# Side-chain substitutions in a minibinder against a SnoaL-like protein

The target was a bacterial SnoaL-like domain-containing protein.

Target sequence: MDAAEIVTAYWKAARARDWAGFGELLADDVVYELPQTRERVRGREAYVRFNAEYPGDWDIEPIRITGDARHAASWMRFTVDGAEQTQVGFFELDDTGRIARIADFWPTPYEPPLGREHLVERY

Starting minibinder: MTEEEREEIRRAIEAADEALANGTDDEVLRAFLALYRAQDDTLDSNEALEEILERHGGFFERRRR

The two are predicted to dock like this:
């Protein structure tokens, strides 16, 4: 089973609020980082709690997931309280096939720079 | 960081920029994954990846549909 299949199961478990199944996909010593806020969570139990306690009526759906034997990236649609956000995450498995490292990014919408309006559609 | 590691990261950044300009959604995501792997063994840093994603965050929003 490659890393993309593991990450697909990871997001499916989170979406279902299956925290036992979610935790089984994680290394005991998993490290989760949110570089945009300089936050870090260490350990399976702490990271499961971090997700289980995330506020709001949120949902998460895959746009695209890709990977190889050890690393994967996910591009996800996150929705909470009527607001939509995009997640781009990066994952590394350990030697047992469990997720050991996670880098989680939340790109923010921005206004495009002036001068390229003739090259694009706005939608 | 060795010279070889710096060169690998530099090439991965260039590949991500090219994929953003001309690639499919899969090629873009794979290029970003390659950058992540290039940084994986270097000092717990994701600085290059953070900068590219911040610079190009709107790409992912426009391609969501």
């Amino acid at each position: 089973m490659d890393a993309a299949e593991i990450v697909t199961a990871y997001w499916k478990a989170a979406r279902a609020r299956d925290w036992a199944g979610f935790g089984e996909l994680l290394a005991d010593d998993v490290v989760y980082e949110l570089p945009q806020t300089r936050e870090r969570v260490r350990g399976r139990e702490a990271y499961v709690r971090f997700n289980a306690e995330y506020p709001g009526d949120w949902d998460i759906e895959p746009i695209r997931i890709t990977g190889d034997a050890r690393h994967a990236a996910s591009w996800m649609r996150f929705t909470v309280d009527g607001a939509e956000q995009t997640q781009v995450g990066f994952f590394e498995l350990d030697d047992t096939g469990r997720i050991a490292r996670i880098a989680d990014f939340w790109p923010t919408p921005y206004e495009p720079p002036l001068g390229r309006e003739h090259l694009v559609e706005r939608y | 960081m060795t010279e070889e590691e710096r060169e690998e990261i530099r090439r991965a950044i260039e590949a991500a920029d090219e994929a953003l300009a001309n690639g499919t959604d899969d090629e873009v995501l794979r290029a970003f994954l390659a950058l992540y792997r290039a940084q994986d063994d270097t000092l717990d840093s994701n600085e290059a990846l953070e900068e590219i994603l911040e610079r190009h965050g709107g790409f992912f929003e426009r391609r969501r549909r």

Every structure and binding outcome here came from computation rather than experiment.

## Phe60Tyr, Glu61Asp, Arg62Met

The first mutant had tyrosine in place of Phe60, aspartate in place of Glu61 and methionine in place of Arg62, all in the binder's third helix. The originals contacted the target's Trp75, Thr86 and Val88 (Phe60), Pro109 (Glu61) and Tyr123 (Arg62).

On this prediction, the substitutions would make binding far weaker, so the starting design remained the running best. No reliable complex emerged, leaving new contacts unknown. Tyrosine's hydroxyl may have suited a largely nonpolar patch poorly.

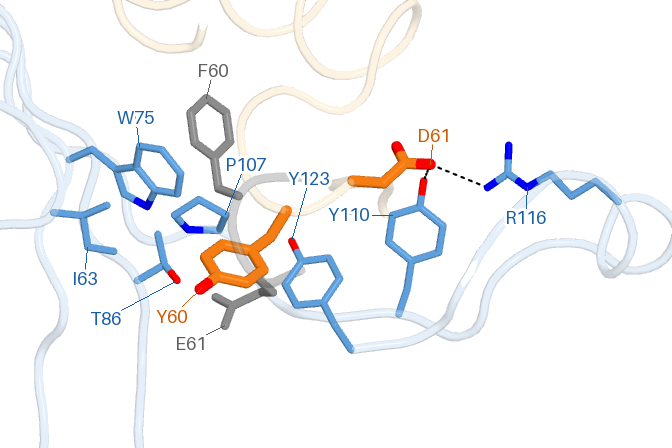
Phe60Tyr and Glu61Asp near target Trp75 and Thr86, with old side chains gray, new ones orange and target residues blue. In every panel, a dashed line is a polar contact in that particular model; the description keeps to bonds found in a majority of the models.

## Leu49Asn, Glu61Lys, Arg64Gln

Helix 3 received asparagine in place of Leu49, lysine in place of Glu61 and glutamine in place of Arg64. Leu49 lay against target Phe90 and Phe105, Glu61 met target Pro109, and Arg64 formed a salt bridge with target Glu84.

This binder greatly underperformed the running best in prediction, and its placement was uncertain. Losing both hydrophobic packing and a charge pair could explain that.

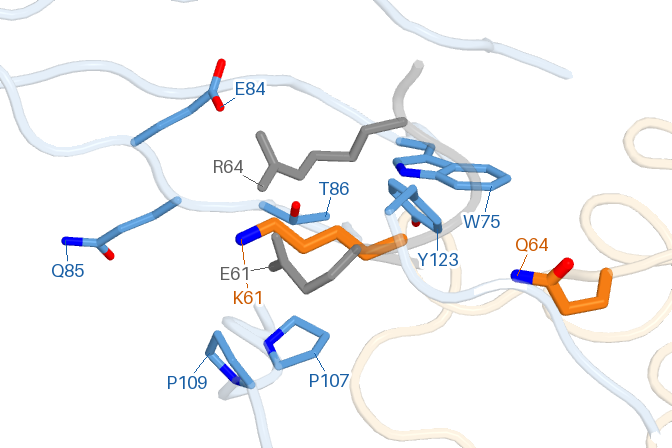
Arg64Gln and Glu61Lys, overlaid on the earlier pose, near target Glu84 and Pro109.

## Leu33Met, Arg64Gln, Arg65Met

Methionine in place of Leu33 accompanied glutamine in place of Arg64 and methionine in place of Arg65. Leu33, in helix 2, rested on target His71, Ala72 and Ala73. Arg64 paired with target Glu84, while the terminal Arg65 had no lasting partner.

The prediction flagged this mutant as probably far looser than the running best. Without a trustworthy structure, the missing Arg64 charge and methionine's different shape were both suspects.

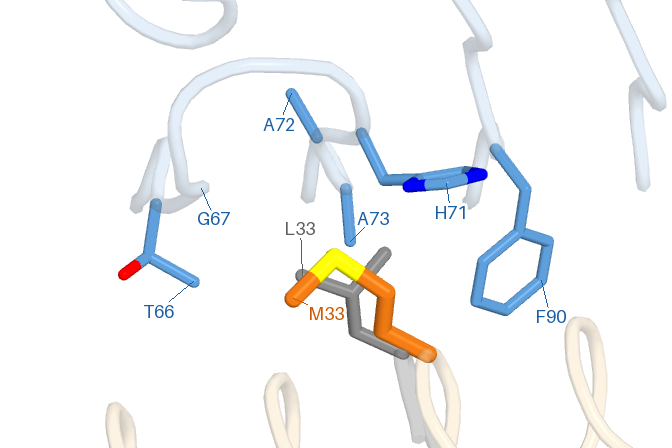
Leu33Met beside target His71, Ala72 and Ala73.

## Asp25Arg, Leu29Tyr, Phe60His

This mutant carried arginine in place of Asp25, tyrosine in place of Leu29 and histidine in place of Phe60. All three originals touched target Trp75, and Leu29, in helix 2, also covered target Arg64, Ile65, Thr66 and Ala73.

The set was predicted to be highly detrimental relative to the running best. No dependable pose was found. Tyrosine may have fitted poorly in leucine's space, and histidine offered a more polar ring than phenylalanine.

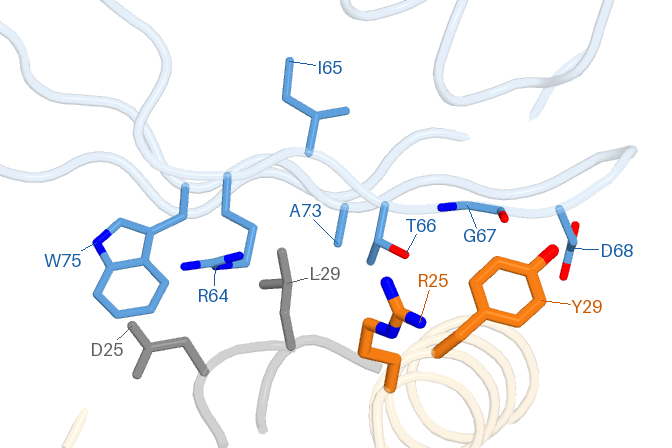
Leu29Tyr and Asp25Arg, overlaid on the earlier pose, near target Arg64 and Trp75.

## Asp25Ser, Leu33Tyr, Glu50Arg

Next came serine in place of Asp25, tyrosine in place of Leu33 and arginine in place of Glu50. Asp25 touched target Trp75, Leu33 covered the target's Ala72 strand, and Glu50, in helix 3, paired with target Arg38.

Relative to the running best, predicted affinity was sharply lowered. The binding mode was unresolved, but arginine would plausibly repel target Arg38, and tyrosine might not match leucine's fit.

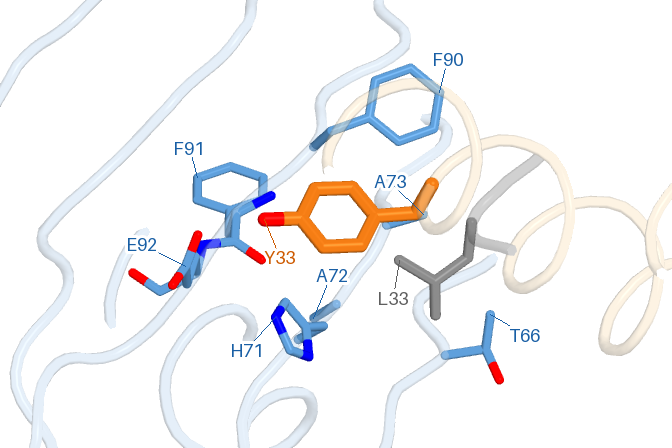
Leu33Tyr near target His71, Ala73 and Phe90.

## Asp26Glu, Leu29Val, Phe60Leu

The substitutions were glutamate in place of Asp26, valine in place of Leu29 and leucine in place of Phe60. Asp26, in helix 2, paired with target Arg64, and the other two shared target Trp75.

The predicted verdict: a much worse binder, with no credible pose. Smaller hydrophobic side chains may have left gaps. Together with the earlier mutants, this suggested that shape mattered at 29 and 60.

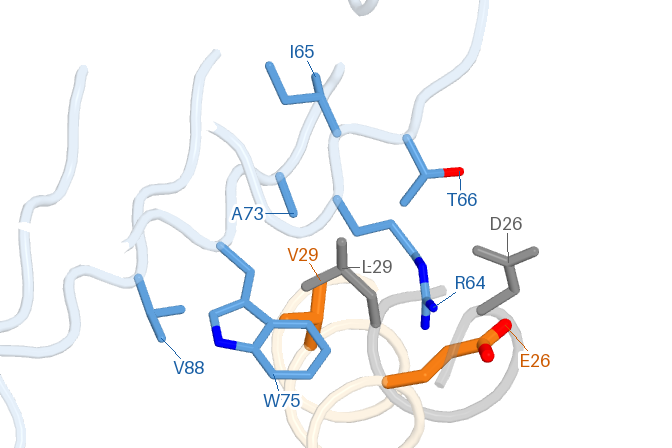
Leu29Val and Asp26Glu near target Arg64, Thr66 and Trp75.

## Ile13Lys, Gln39Glu, Asp40Arg

This mutant had lysine in place of Ile13, glutamate in place of Gln39 and arginine in place of Asp40. Neither Ile13 (helix 1) nor Gln39 (helix 2) consistently reached the target. Asp40, also in helix 2, sat near the similarly charged target Glu92.

On this prediction, the substitutions would make binding far stronger, and the mutant became the running best. Arg40 formed a salt bridge with target Glu92, although it lay near target Arg101. Turning repulsion into attraction was the likeliest explanation, since Lys13 and Glu39 made no stable contacts, but no mutant isolated it.

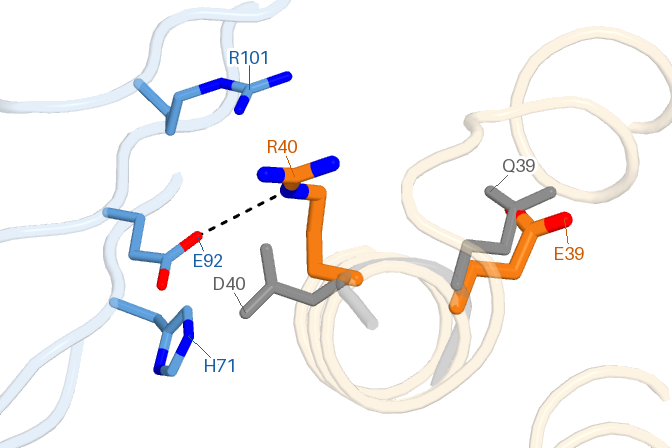
Asp40Arg and Gln39Glu near target Glu92 and Arg101.

## Arg30His, Leu49Tyr, Arg63Phe

The binder received histidine in place of Arg30, tyrosine in place of Leu49 and phenylalanine in place of Arg63. The originals met target Thr66 (Arg30), Phe90 and Phe105 (Leu49), and Trp75 (Arg63).

It was predicted to fall far short of the running best and could not be placed reliably. Rigid rings may have fitted poorly where aliphatic chains had packed.

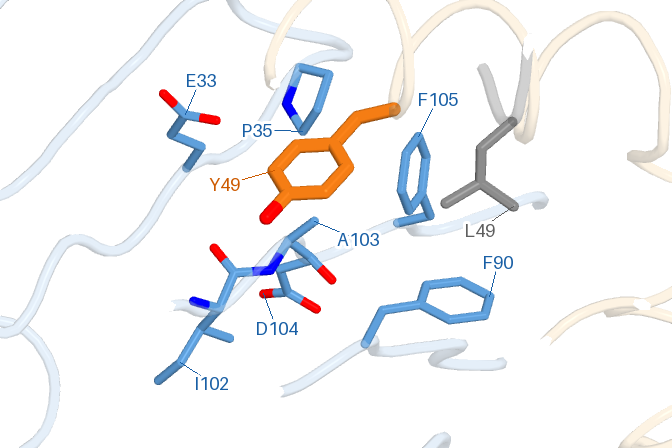
Leu49Tyr, overlaid on the earlier pose, near target Phe90 and Phe105.

## Arg30Leu, Arg40Gln, Leu49Asp

Leucine in place of Arg30 joined glutamine in place of Arg40 and aspartate in place of Leu49. Arg30 touched target Thr66, Arg40 paired with target Glu92, and Leu49 rested on target Phe90 and Phe105.

Computation marked this mutant as probably much looser than the running best. Its contacts were undetermined, but it gave up a salt bridge and probably set a charge against aromatic rings, where shedding water is costly.

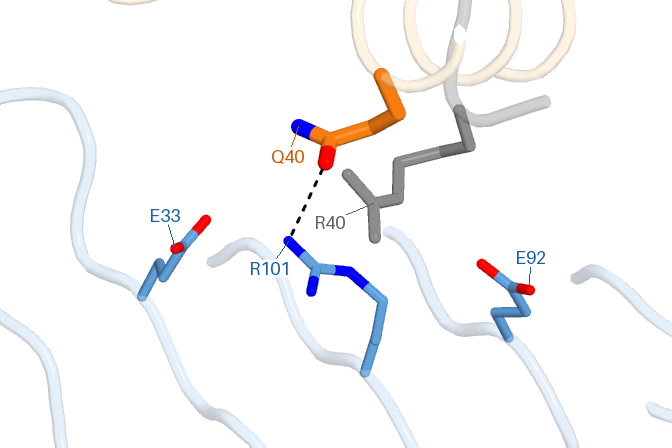
Arg40Gln near target Glu92 and Arg101.

## Phe32Tyr, Arg40Leu, Leu53Val

This mutant combined tyrosine in place of Phe32, leucine in place of Arg40 and valine in place of Leu53. Phe32 (helix 2) and Leu53 (helix 3) converged on target Phe90, while Arg40 engaged target Glu92.

The combination was expected to harm binding severely relative to the running best. No convincing complex formed in the model. Leucine could not preserve the charge pair, and packing around target Phe90 may also have suffered.

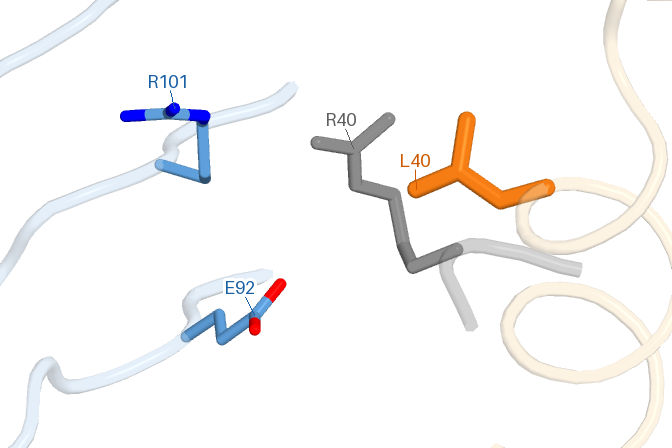
Arg40Leu near target Glu92 and Arg101.

## Phe32His, Leu33Lys, Phe60Tyr

Here there was histidine in place of Phe32, lysine in place of Leu33 and tyrosine in place of Phe60. The originals covered target Phe90, the target's Ala72 strand, and target Trp75 and Val88, respectively.

Predicted affinity fell far below that of the running best, with no settled pose. Each substitution added polarity at a packing position, which probably made burial less favorable.

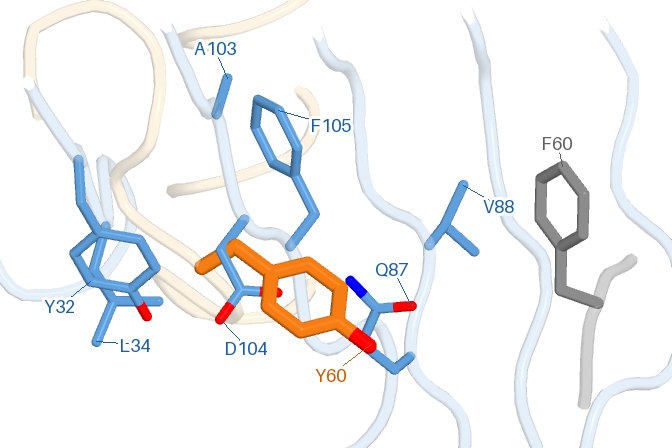
Phe60Tyr, overlaid on the earlier pose, with target Val88 and Phe105.

## Glu50Leu, Glu54Gln, Gly58Asp

Helix 3 took leucine in place of Glu50, glutamine in place of Glu54 and aspartate in place of Gly58. Only Glu50 had steady contacts, lying against target Pro35 and Phe105 and pairing with target Arg38.

The predicted result: a better binder, which became the running best. Leu50 packed against target Pro35, Gln36 and Phe105, while the binder's Glu47 took over the bridge to target Arg38. Gln54 grazed target Gln36, and Asp58 found no partner. The mutant may have gained hydrophobic packing without sacrificing the charge pair.

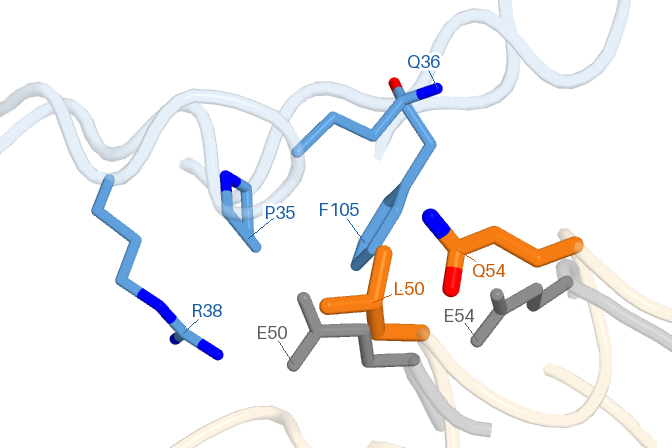
Glu50Leu and Glu54Gln near target Pro35, Gln36, Arg38 and Phe105.

## Asp26Glu, Leu43Asp, Asn46Leu

This mutant had glutamate in place of Asp26, aspartate in place of Leu43 and leucine in place of Asn46. Asp26 paired with target Arg64. In the loop after helix 2, Leu43 had no regular partner, while Asn46 hydrogen-bonded to target Glu33 and touched target Pro35 and Phe105.

On this prediction, binding would be stronger, and all three substitutions were carried forward. The longer Glu26 kept the salt bridge and added a hydrogen bond to target Thr66. Leu46 gave up the bond to target Glu33 but offered target Phe105 a nonpolar surface, and Asp43 made no lasting contact. Contacts also shifted elsewhere, so credit was uncertain. Glu26's earlier setback probably reflected its companions, Val29 and Leu60.

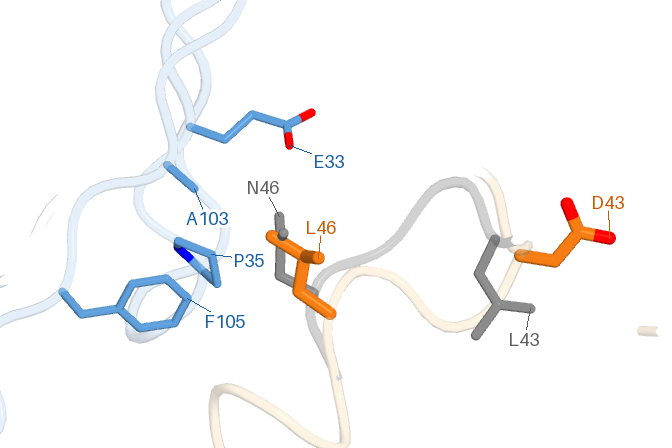
Asn46Leu and Leu43Asp near target Glu33, Pro35 and Phe105.

## Arg30Tyr, Leu33Tyr, Arg65Val

The binder gained tyrosine in place of Arg30, tyrosine in place of Leu33 and valine in place of Arg65. Arg30 and Leu33 shared target Thr66, and Arg65 only brushed target Arg77.

It badly underperformed the running best in prediction, and its orientation was unclear. Two rings one helical turn apart may have kept helix 2 from seating.

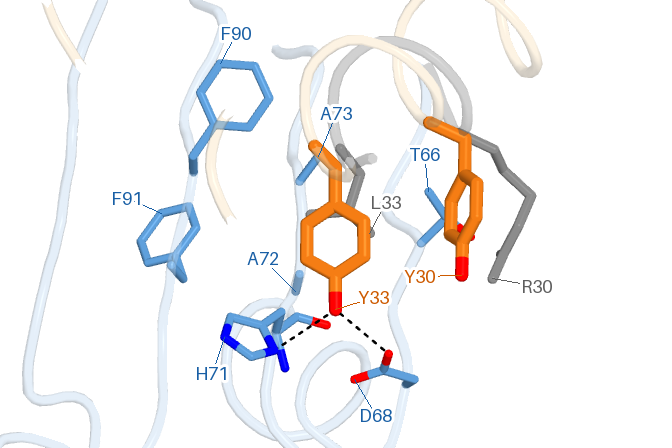
Leu33Tyr and Arg30Tyr near target Thr66 and His71.

## Leu33Val, Arg37Ser, Arg64Asn

Valine in place of Leu33 came with serine in place of Arg37 and asparagine in place of Arg64. Leu33 covered the target's Ala72 strand, and the arginines paired with target Asp68 and Glu84, respectively.

The prediction flagged it as probably far looser than the running best. No firm pose was available, but losing two salt bridges and shortening a packing residue offered a plausible explanation.

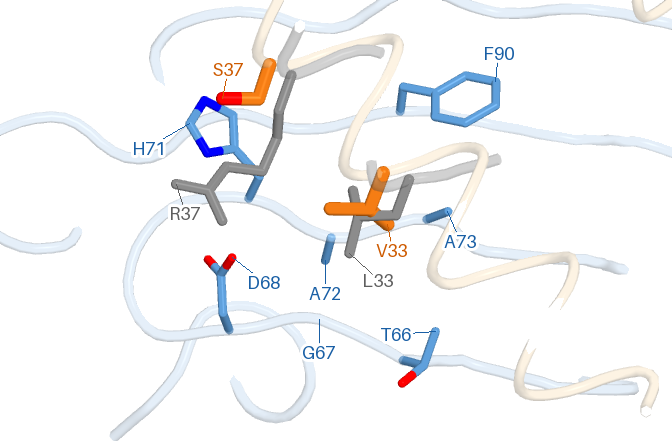
Leu33Val and Arg37Ser near target Asp68, His71 and Ala73.

## Leu33His, Tyr36Phe, Leu46Val

This mutant carried histidine in place of Leu33, phenylalanine in place of Tyr36 and valine in place of Leu46. Leu33 and Tyr36 shared target His71, Tyr36 also met target Phe90, and Leu46 touched target Phe105.

The set was predicted to be strongly detrimental relative to the running best, yielding no reliable structure. Smaller, larger, flexible and polar replacements for Leu33 had all fared poorly, suggesting a shape-specific site, though none was tested alone.

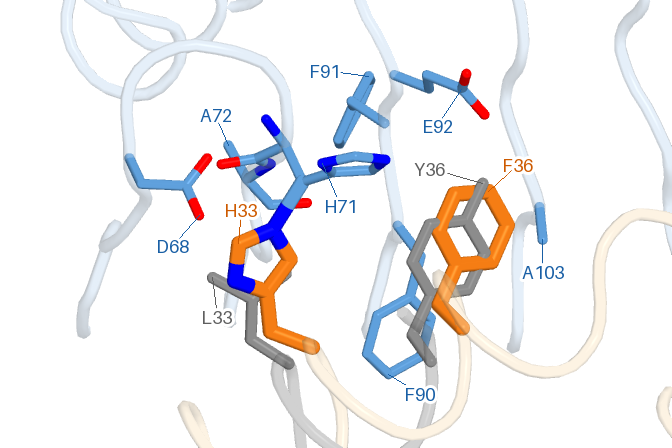
Leu33His and Tyr36Phe near target His71 and Phe90.

## Leu20Val, Asp44Asn, Phe59Trp

The substitutions were valine in place of Leu20, asparagine in place of Asp44 and tryptophan in place of Phe59. Leu20 (helix 1) and Asp44 (loop) lacked steady contacts, while Phe59 (helix 3) lay against target Trp75.

Relative to the running best, predicted affinity was raised, and the substitutions were kept. Trp59 still met target Trp75, and the other two stayed unengaged. The larger ring may have packed more fully, but the unchanged partners did not explain the gain.

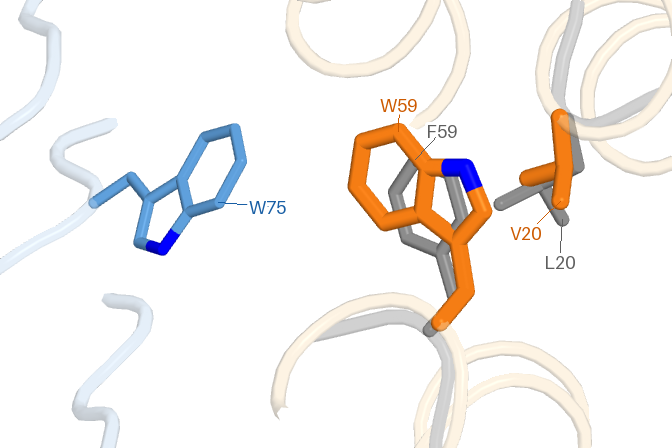
Phe59Trp and Leu20Val, with target Trp75.

## The resulting design

That mutant was the overall best, with a confidently modelled interface and far better predicted binding than the start.

Final sequence: MTEEEREEIRRAKEAADEAVANGTDEEVLRAFLALYRAERDTDNSLEALLEILQRHGDWFERRRR

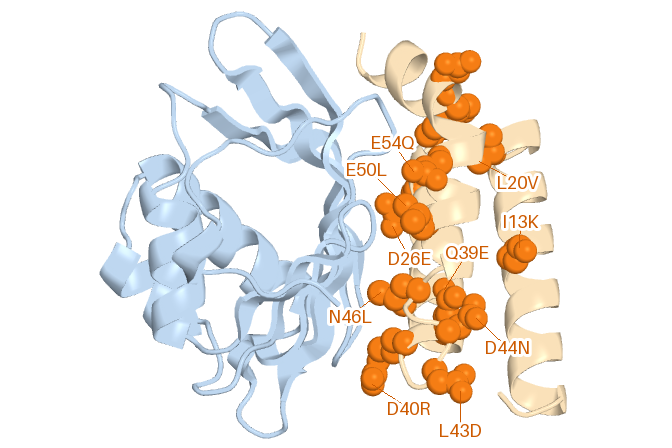
The final complex, with target pale blue, binder pale orange and side chains that differ from the start as orange spheres.

## What this target wants from a binder

Substitutions always came in threes, so these preferences were inferred. The predictions favored well-fitted hydrophobic side chains from helices 2 and 3 across the target's strands: Leu29 and Leu33 over target Ala73, Phe32 and Tyr36 on target Phe90, leucines at 46, 49, 50 and 53 around target Phe105, and Trp59 and Phe60 on target Trp75.

Around that core, they favored complementary charges: Glu26 for target Arg64, Glu47 for target Arg38, and arginines at 37, 40 and 64 for target Asp68, Glu92 and Glu84. Arg30 supplied a hydrogen bond to target Thr66.

They disfavored an acid facing target Glu92, removing those arginines, and resizing or adding polarity to the binder's Leu29, Phe32, Leu33, Leu49 and Phe60.